# Side-chain swaps in a minibinder against a PAS domain S-box protein

The starting design was a 74-residue minibinder that set its β-strands and adjoining loops against a PAS domain S-box protein from Spirochaetota, possibly one domain of the full protein.

Target sequence: MDIQIYKNIFDKSPLGYALHKIIIDEKGIPIDYQFLDVNIAFERMTGLKISEIIGKTLKQVLPNIVNDSFDWIKAYGQIALNGTEMEFEQYSETLKKYYKIYVYSPEKYYFITTFIDITSLKQDKNNFKN

Starting binder sequence: MKKYKIVKKKDDGESFTLPIENEDGKPVALVDYDGKKFLLMLYDEDGKKVKSMYQTKDAKEAKKFLDDYLKSIE

Predicted complex (target, then binder):
């Protein structure tokens, strides 16, 4: 398979990808996380440009996200500290999107997320009365 | 009969981490308090994946959530 064709298929995927390293304080409490890598789908879904976020922390890139009702740093921090994984759906007030998220920790202090924007599906589900 | 035990607790007066394992040493739950907010992680049967997560500032809600779960797996 031509490497360019493979890259085009991956880049057209709606699946967002991000690799992070957590930042902990002196008590071992997660207080932030750093962007190490993201794909193009991440840019499309979040509006954040790869060239402007790699090497920066969540609070530097999205300072308002700490005001979301779901504490992203705490959730992902504990995944990375405990070497575990989770699949869940969660709304971000800051991004105004509902995401289906898979998160796992390949190594202590690191986590990878893959996610897809399910906002339209949640709107259809709300109209489709249970 | 209870089938879980508390393993190594971090407690520095304002924060703590409370891992809970079954008798085989597999994770069942984890309670973390950072001095402000509780995070509860409930593990699946093999102790590898978190099947649910709950966040709350209310200690009574955290305790009830944990107690209800632990009873459900007895």
């Amino acid at each position: 398979m031509d490497i360019q064709i493979y890259k085009n298929i991956f880049d057209k995927s709606p699946l967002g990808y991000a690799l992070h390293k957590i930042i902990i304080d002196e008590k071992g409490i997660p207080i932030d996380y750093q962007f190490l890598d993201v794909n193009i789908a991440f840019e499309r879904m979040t509006g954040l440009k790869i060239s402007e976020i790699i090497g920066k922390t969540l609070k530097q890139v999205l300072p308002n996200i700490v005001n979301d009702s779901f504490d992203w740093i705490k959730a992902y921090g504990q995944i990375a500290l405990n070497g575990t994984e989770m699949e869940f759906e969660q709304y971000s007030e800051t991004l105004k999107k509902y995401y289906k998220i898979y998160v796992y920790s390949p190594e202590k202090y690191y986590f990878i997320t893959t996610f897809i924007d399910i906002t339209s599906l949640k709107q259809d589900k709300n109209n489709f009365k249970n | 009969m209870k089938k879980y035990k508390i393993v190594k607790k971090k407690d520095d007066g304002e924060s703590f981490t409370l891992p809970i394992e079954n008798e085989d040493g597999k994770p069942v739950a984890l309670v973390d308090y950072d001095g402000k907010k509780f995070l509860l992680m409930l593990y699946d049967e093999d102790g590898k994946k978190v099947k649910s997560m709950y966040q709350t500032k209310d200690a009574k809600e955290a305790k009830k959530f944990l107690d209800d779960y632990l009873k459900s797996i007895e």

Nothing was measured in a lab: every structure and every verdict came from a prediction model.

At the centre, binder L39 and M41 rested on the target helix carrying K74 and Q78, while binder D32 and D34 formed salt bridges with target K74. On one flank, the backbone of binder V50 paired with target E85. Binder M53 lay against target A75 and M86, and binder Q55 reached the target loop at F70 and D71. Every swap below was made in the binder, on the best design so far, and judged against it.

## 1. D34V/K49R

Both loop residues formed salt bridges, D34 with target K74 and K49 with target E85. D34 also touched target I29. The model judged this design far less likely to bind and could not place it reliably. Losing the acid beside target K74 seems more disruptive than exchanging positive side chains, but the swaps were not separated.

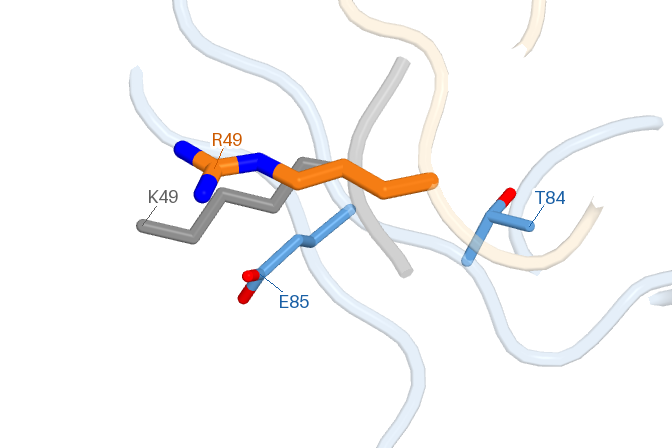
K49R beside target T84 and E85, with the old side chain gray, the new one orange and target residues blue. Dashes in these pictures mark polar contacts in a single prediction; the discussion ignores those that don't recur across predictions.

## 2. A59E

A59, in the binder's helix, had no lasting contact with the target. The swap made binding more likely by the model and was carried forward. E59 did not engage the target either, so contacts do not explain the gain.

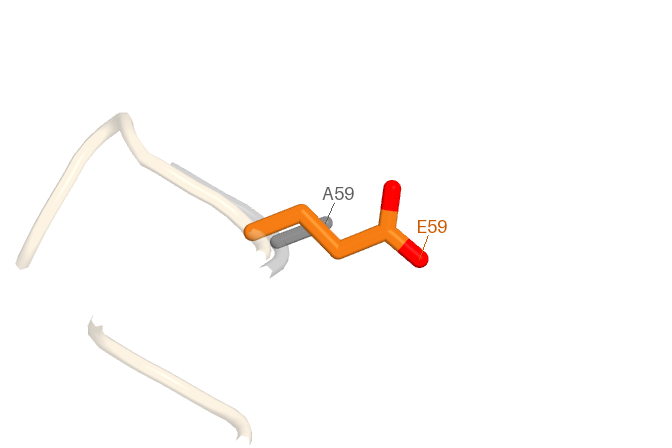
A59E, with no target residue near enough to draw.

## 3. F16Y/P19N

F16 and P19 lay on the binder's second strand, off the interface. The predicted chance of binding stayed about level, and the pair was not kept. Neither new residue reached the target. Nearby contacts shuffled without evident benefit, with binder M41 leaving target N82 for A75 and I79.

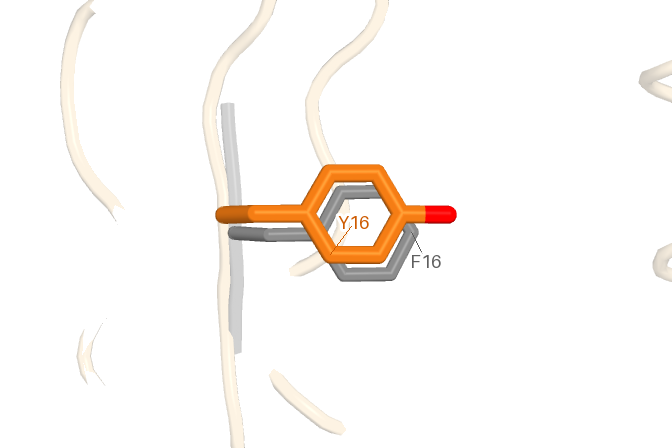
F16Y, with no target residue within drawing range.

## 4. D12Y/K48R

In the binder's loops, D12 touched target K27 and K48 made a backbone hydrogen bond to target T84. Binding became much less likely in the model. Y12 hydrogen-bonded to the backbone of target K27, and R48 paired backbones with target E85. Binder D32 lost its packing against target Q78, but the contacts offer no clear cause.

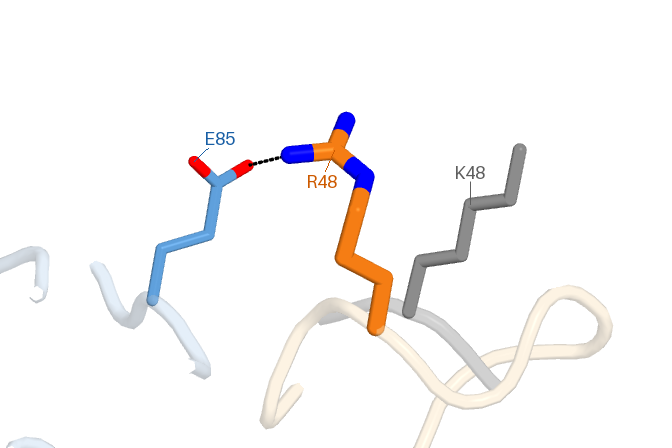
K48R beside target E85.

## 5. F38K/L39F

On the fourth strand, F38 grazed target K74 while L39 nestled against target K74 and Q78. The resulting design was far less likely to bind, by the model, and had no dependable placement. A rigid ring may fit poorly where leucine sat, or lysine may have unsettled the binder's own packing.

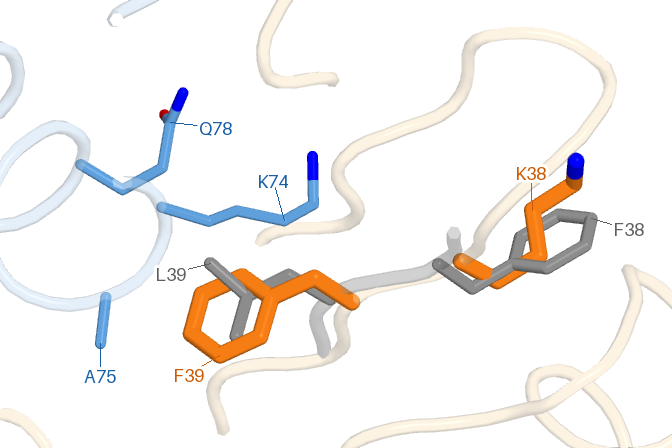
L39F and F38K laid onto the earlier pose, with target K74, A75 and Q78.

## 6. N22D/S52E/E59L/D68E

Of these binder residues, only S52 on the fifth strand even brushed the target, at M86. The model rated the combination less likely to bind. E52 kept that faint contact, while binder M53 gained target F70 and binder M41 lost target N82. Removing the previously helpful E59 may have contributed.

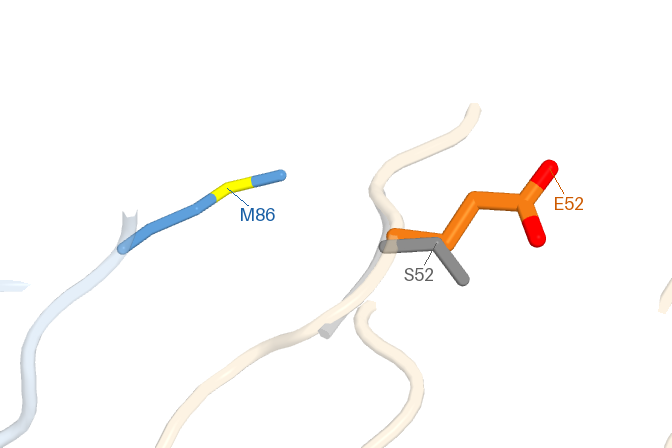
S52E beside target M86.

## 7. D12S/Y43N/K49P/Q55H

These binder positions spanned the interface: D12 met target K27, Y43 target T84, K49 target E85, and Q55 target F70 and D71. Predicted likelihood of binding fell steeply, and no trustworthy arrangement emerged. Proline might distort the loop that pairs with the target's strand, and histidine might miss glutamine's hydrogen bond, but blame cannot be assigned.

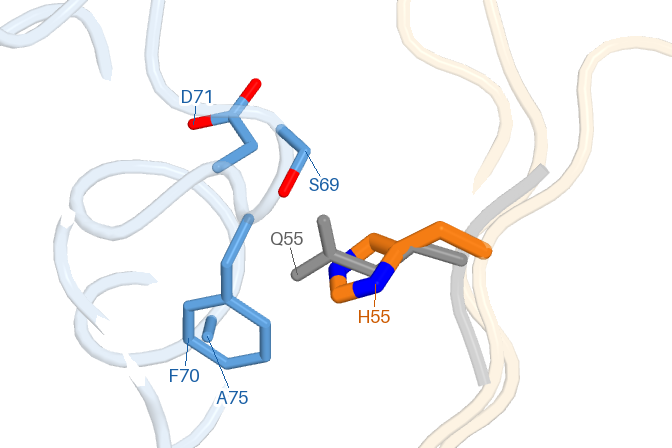
Q55H laid onto the earlier pose, with target S69, F70, D71 and A75.

## 8. F38Y

Binder F38 had only a glancing contact with target K74. With tyrosine there, the design was about as likely to bind by the model, and it was set aside. Y38 skimmed the same lysine, suggesting that the added hydroxyl found nothing useful to do.

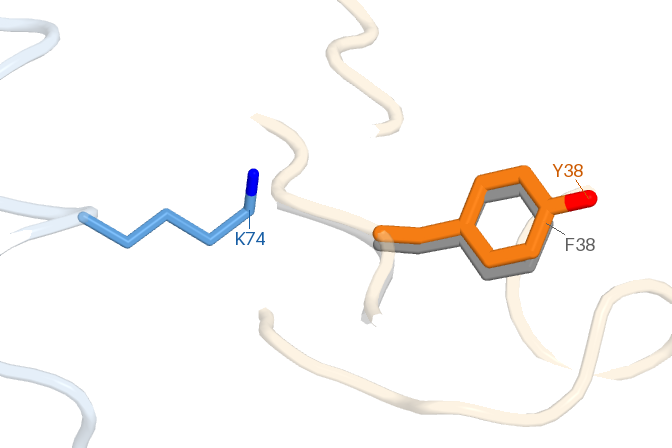
F38Y beside target K74.

## 9. L39H/M53W

On neighbouring strands, L39 leaned on target K74 and Q78, and M53 on target A75 and M86. The model found binding far less likely and could not settle on a position for the binder. Rings in place of these adaptable aliphatic chains may have kept the sheet from seating against the target helix.

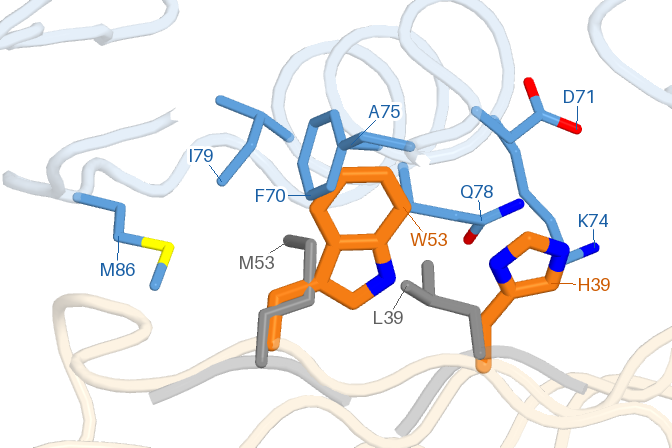
M53W and L39H laid onto the earlier pose, with target residues including K74, A75, Q78 and M86.

## 10. F38W

This swap put a larger ring at binder F38, on the fringe of target K74. The modelled prospect of binding hardly moved, so F38 stayed. W38 remained marginal, although binder K37 gained a salt bridge to target D71. The position appeared indifferent to which of these aromatics it held.

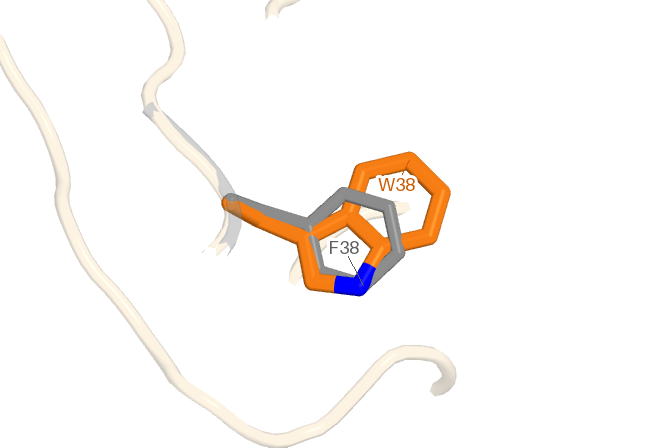
F38W, with no target residue close enough to show.

## 11. D34R/L39F

Binder D34 paired with target K74 and touched target I29, while binder L39 lay against target K74 and Q78. This design was much less likely to bind, according to the model. R34 brought a positive charge close to target K74, and F39 contacted target K74 and A75 but not Q78. Charge repulsion is a plausible cause, though the ring may share responsibility.

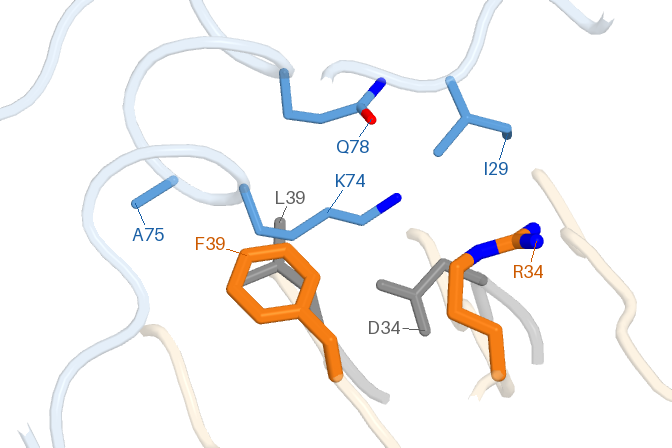
L39F and D34R with target I29, K74, A75 and Q78.

## 12. K10M/F16Y/P19N/Y54K

None of these binder strand residues held a persistent contact with the target. Together the swaps raised the predicted chance of binding, and all were carried forward. M10 now lay against target I29, a natural hydrophobic pairing, while the others stayed clear. Binder L30 also reached target Q78. Since F16Y/P19N alone had changed little, K10M, Y54K or their combination with that pair probably mattered.

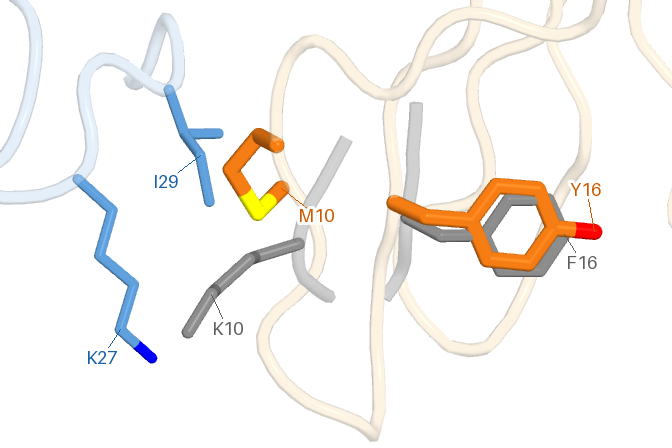
K10M and F16Y with target K27 and I29, the old binder laid onto the new pose.

## 13. L39P/M53I

Binder L39 still met target K74 and Q78, and binder M53 now sat among target F70, M86 and F88. By the model, binding was far less likely, with no credible docking. Proline lacks the backbone NH that strands use to pair, and isoleucine has less reach than methionine, so either could have hurt.

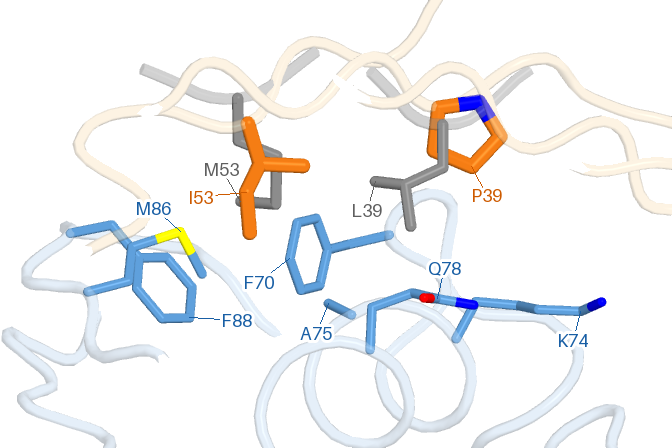
M53I and L39P laid onto the earlier pose, with target residues including F70, K74, Q78, M86 and F88.

## 14. L39I/V50H

Binder L39 contacted target K74 and Q78, while loop residue V50 paired backbones with target E85 and touched target M86. The design came out far less likely to bind in the model. H50 kept those contacts and added a hydrogen bond to target T84. I39 met target D71 and K74 but missed Q78, and binder M41 lost target A75 and M86. New polar contacts apparently could not offset poorer central packing.

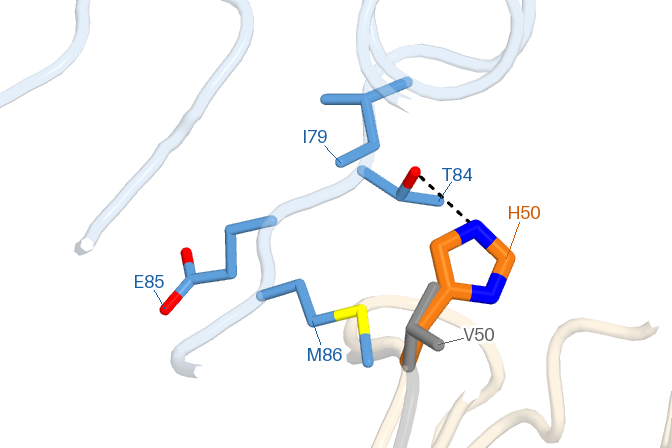
V50H with target I79, T84, E85 and M86.

## 15. E45L/S52K/K54Y/K57A

These residues, in the binder's fifth strand and nearby loops, made no regular contact with the target. The model's expectation of binding dropped sharply. The replacements made none either, and binder M41 parted from target M86, which hardly explains so large a fall. Undoing Y54K or shedding positive charge may have played a part.

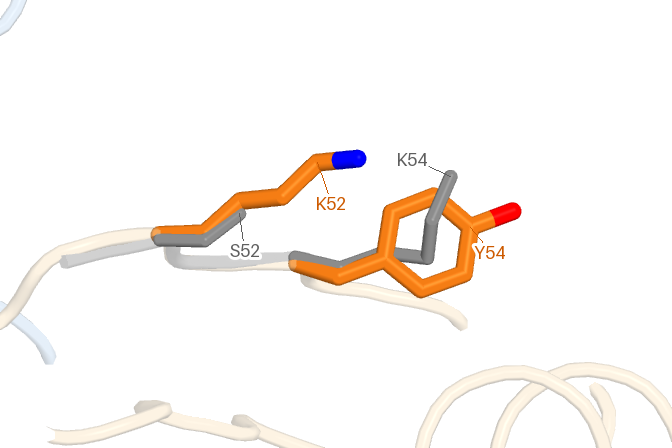
S52K and K54Y, with no target residue near enough to draw.

## 16. Q55S

From the fifth strand, Q55 pressed against target F70 and D71 and hydrogen-bonded to the latter's backbone. This swap alone left the design far less likely to bind by the model, with its placement uncertain. Serine was probably too short to supply the same packing and hydrogen bond.

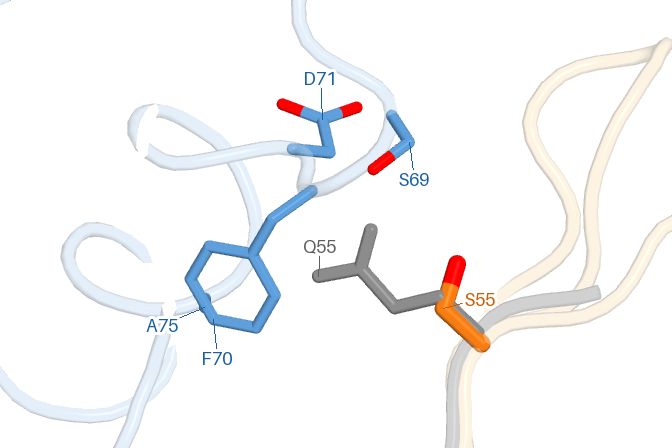
Q55S with target S69, F70, D71 and A75.

## 17. Q55E

Here binder Q55, against target F70 and D71, became an acid of nearly identical shape. Binding was predicted to be much less likely. E55 still touched target D71 and bonded to its backbone, but lost target F70. A negative charge beside an aspartate is probably unwelcome. Taken with Q55S, this suggested that both length and neutrality mattered.

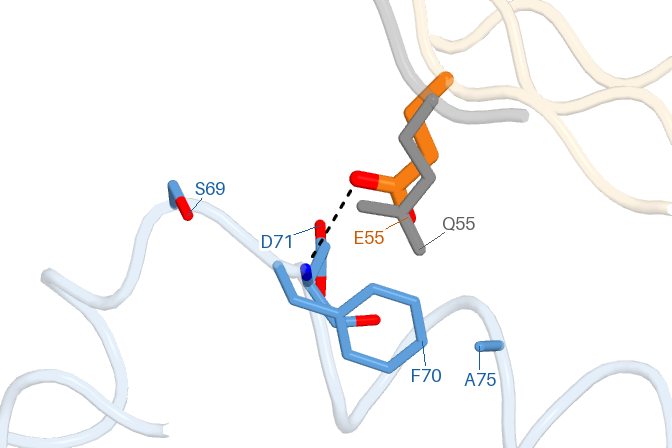
Q55E with target S69, F70, D71 and A75.

## 18. S15K/T17I

Binder S15, in a loop, had no stable target contact, and T17, on the second strand, just reached target Q78. The model made this design more likely to bind, and both swaps were kept. K15 brushed target I29, and I17 lightly met target G28, I29 and Q78. Binder D32 gained packing against target K74 and a hydrogen bond to target Q78, so the benefit may have been partly indirect.

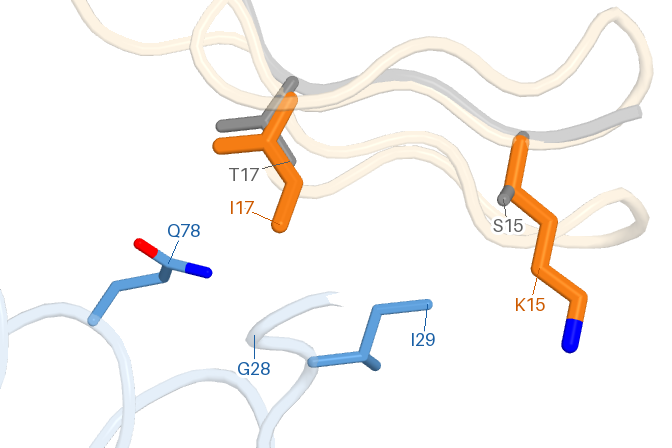
T17I and S15K with target G28, I29 and Q78.

## 19. D12G/I17D/L39F/K48P

Binder D12 now formed a salt bridge with target K27, and I17 skirted target G28, I29 and Q78. L39 rested on target K74 and Q78, and K48 paired backbones with target E85. The computed chance of binding fell a long way. G12 and D17 lost touch with the target, and binder D32 lost its hydrogen bond to target Q78. F39 and P48 preserved their predecessors' contacts, so the losses at the rim may have mattered, although every design containing L39F fared badly.

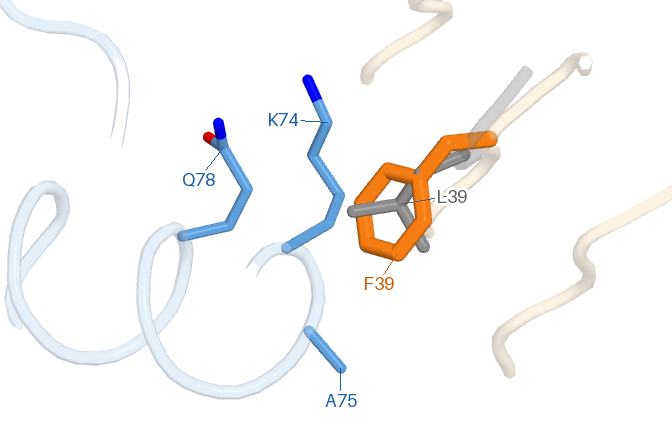
L39F with target K74, A75 and Q78.

## The final design and what the target wants

Design 18 was the best overall, carrying K10M/S15K/F16Y/T17I/P19N/Y54K/A59E. By the model, it was far more likely to bind than the start, and its interface was confidently predicted.

Final binder sequence: MKKYKIVKKMDDGEKYILNIENEDGKPVALVDYDGKKFLLMLYDEDGKKVKSMKQTKDEKEAKKFLDDYLKSIE

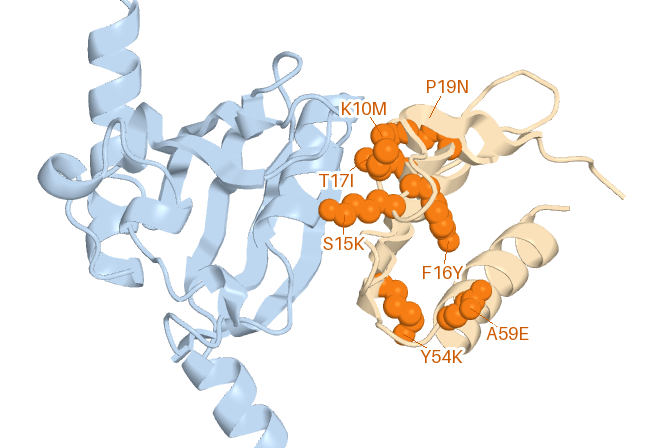
The final complex, with the target pale blue, the binder pale orange and side chains that differ from the start as orange spheres.

The predictions favor an aliphatic centre on the binder: L39 against target K74 and Q78, M41 against target A75, Q78, I79 and M86, and M53 against target F70, M86 and F88. Around it, they favor acids at binder positions 32 and 34 facing target K74, and a loop whose backbone at positions 48 and 50 pairs with target E85. Binder Q55 has the clearest support, because isolated swaps to a shorter or an acidic side chain were both very costly. The roles of binder D32 and M41 rest on contacts alone.

At the rim, the predictions lean toward hydrophobic side chains at binder positions 10 and 17 near target I29, and toward keeping binder D12 near target K27, though none was tested alone. They also favor binder E59, for reasons the contacts do not reveal, and accept phenylalanine, tyrosine or tryptophan at binder position 38.

They argue against a positive charge facing target K74, and against rings, β-branching or proline at binder position 39, although those swaps always came with others. Extra hydrogen bonds or salt bridges did not by themselves signal a better design: the predicted gains came from changing the periphery while leaving the central residues in place.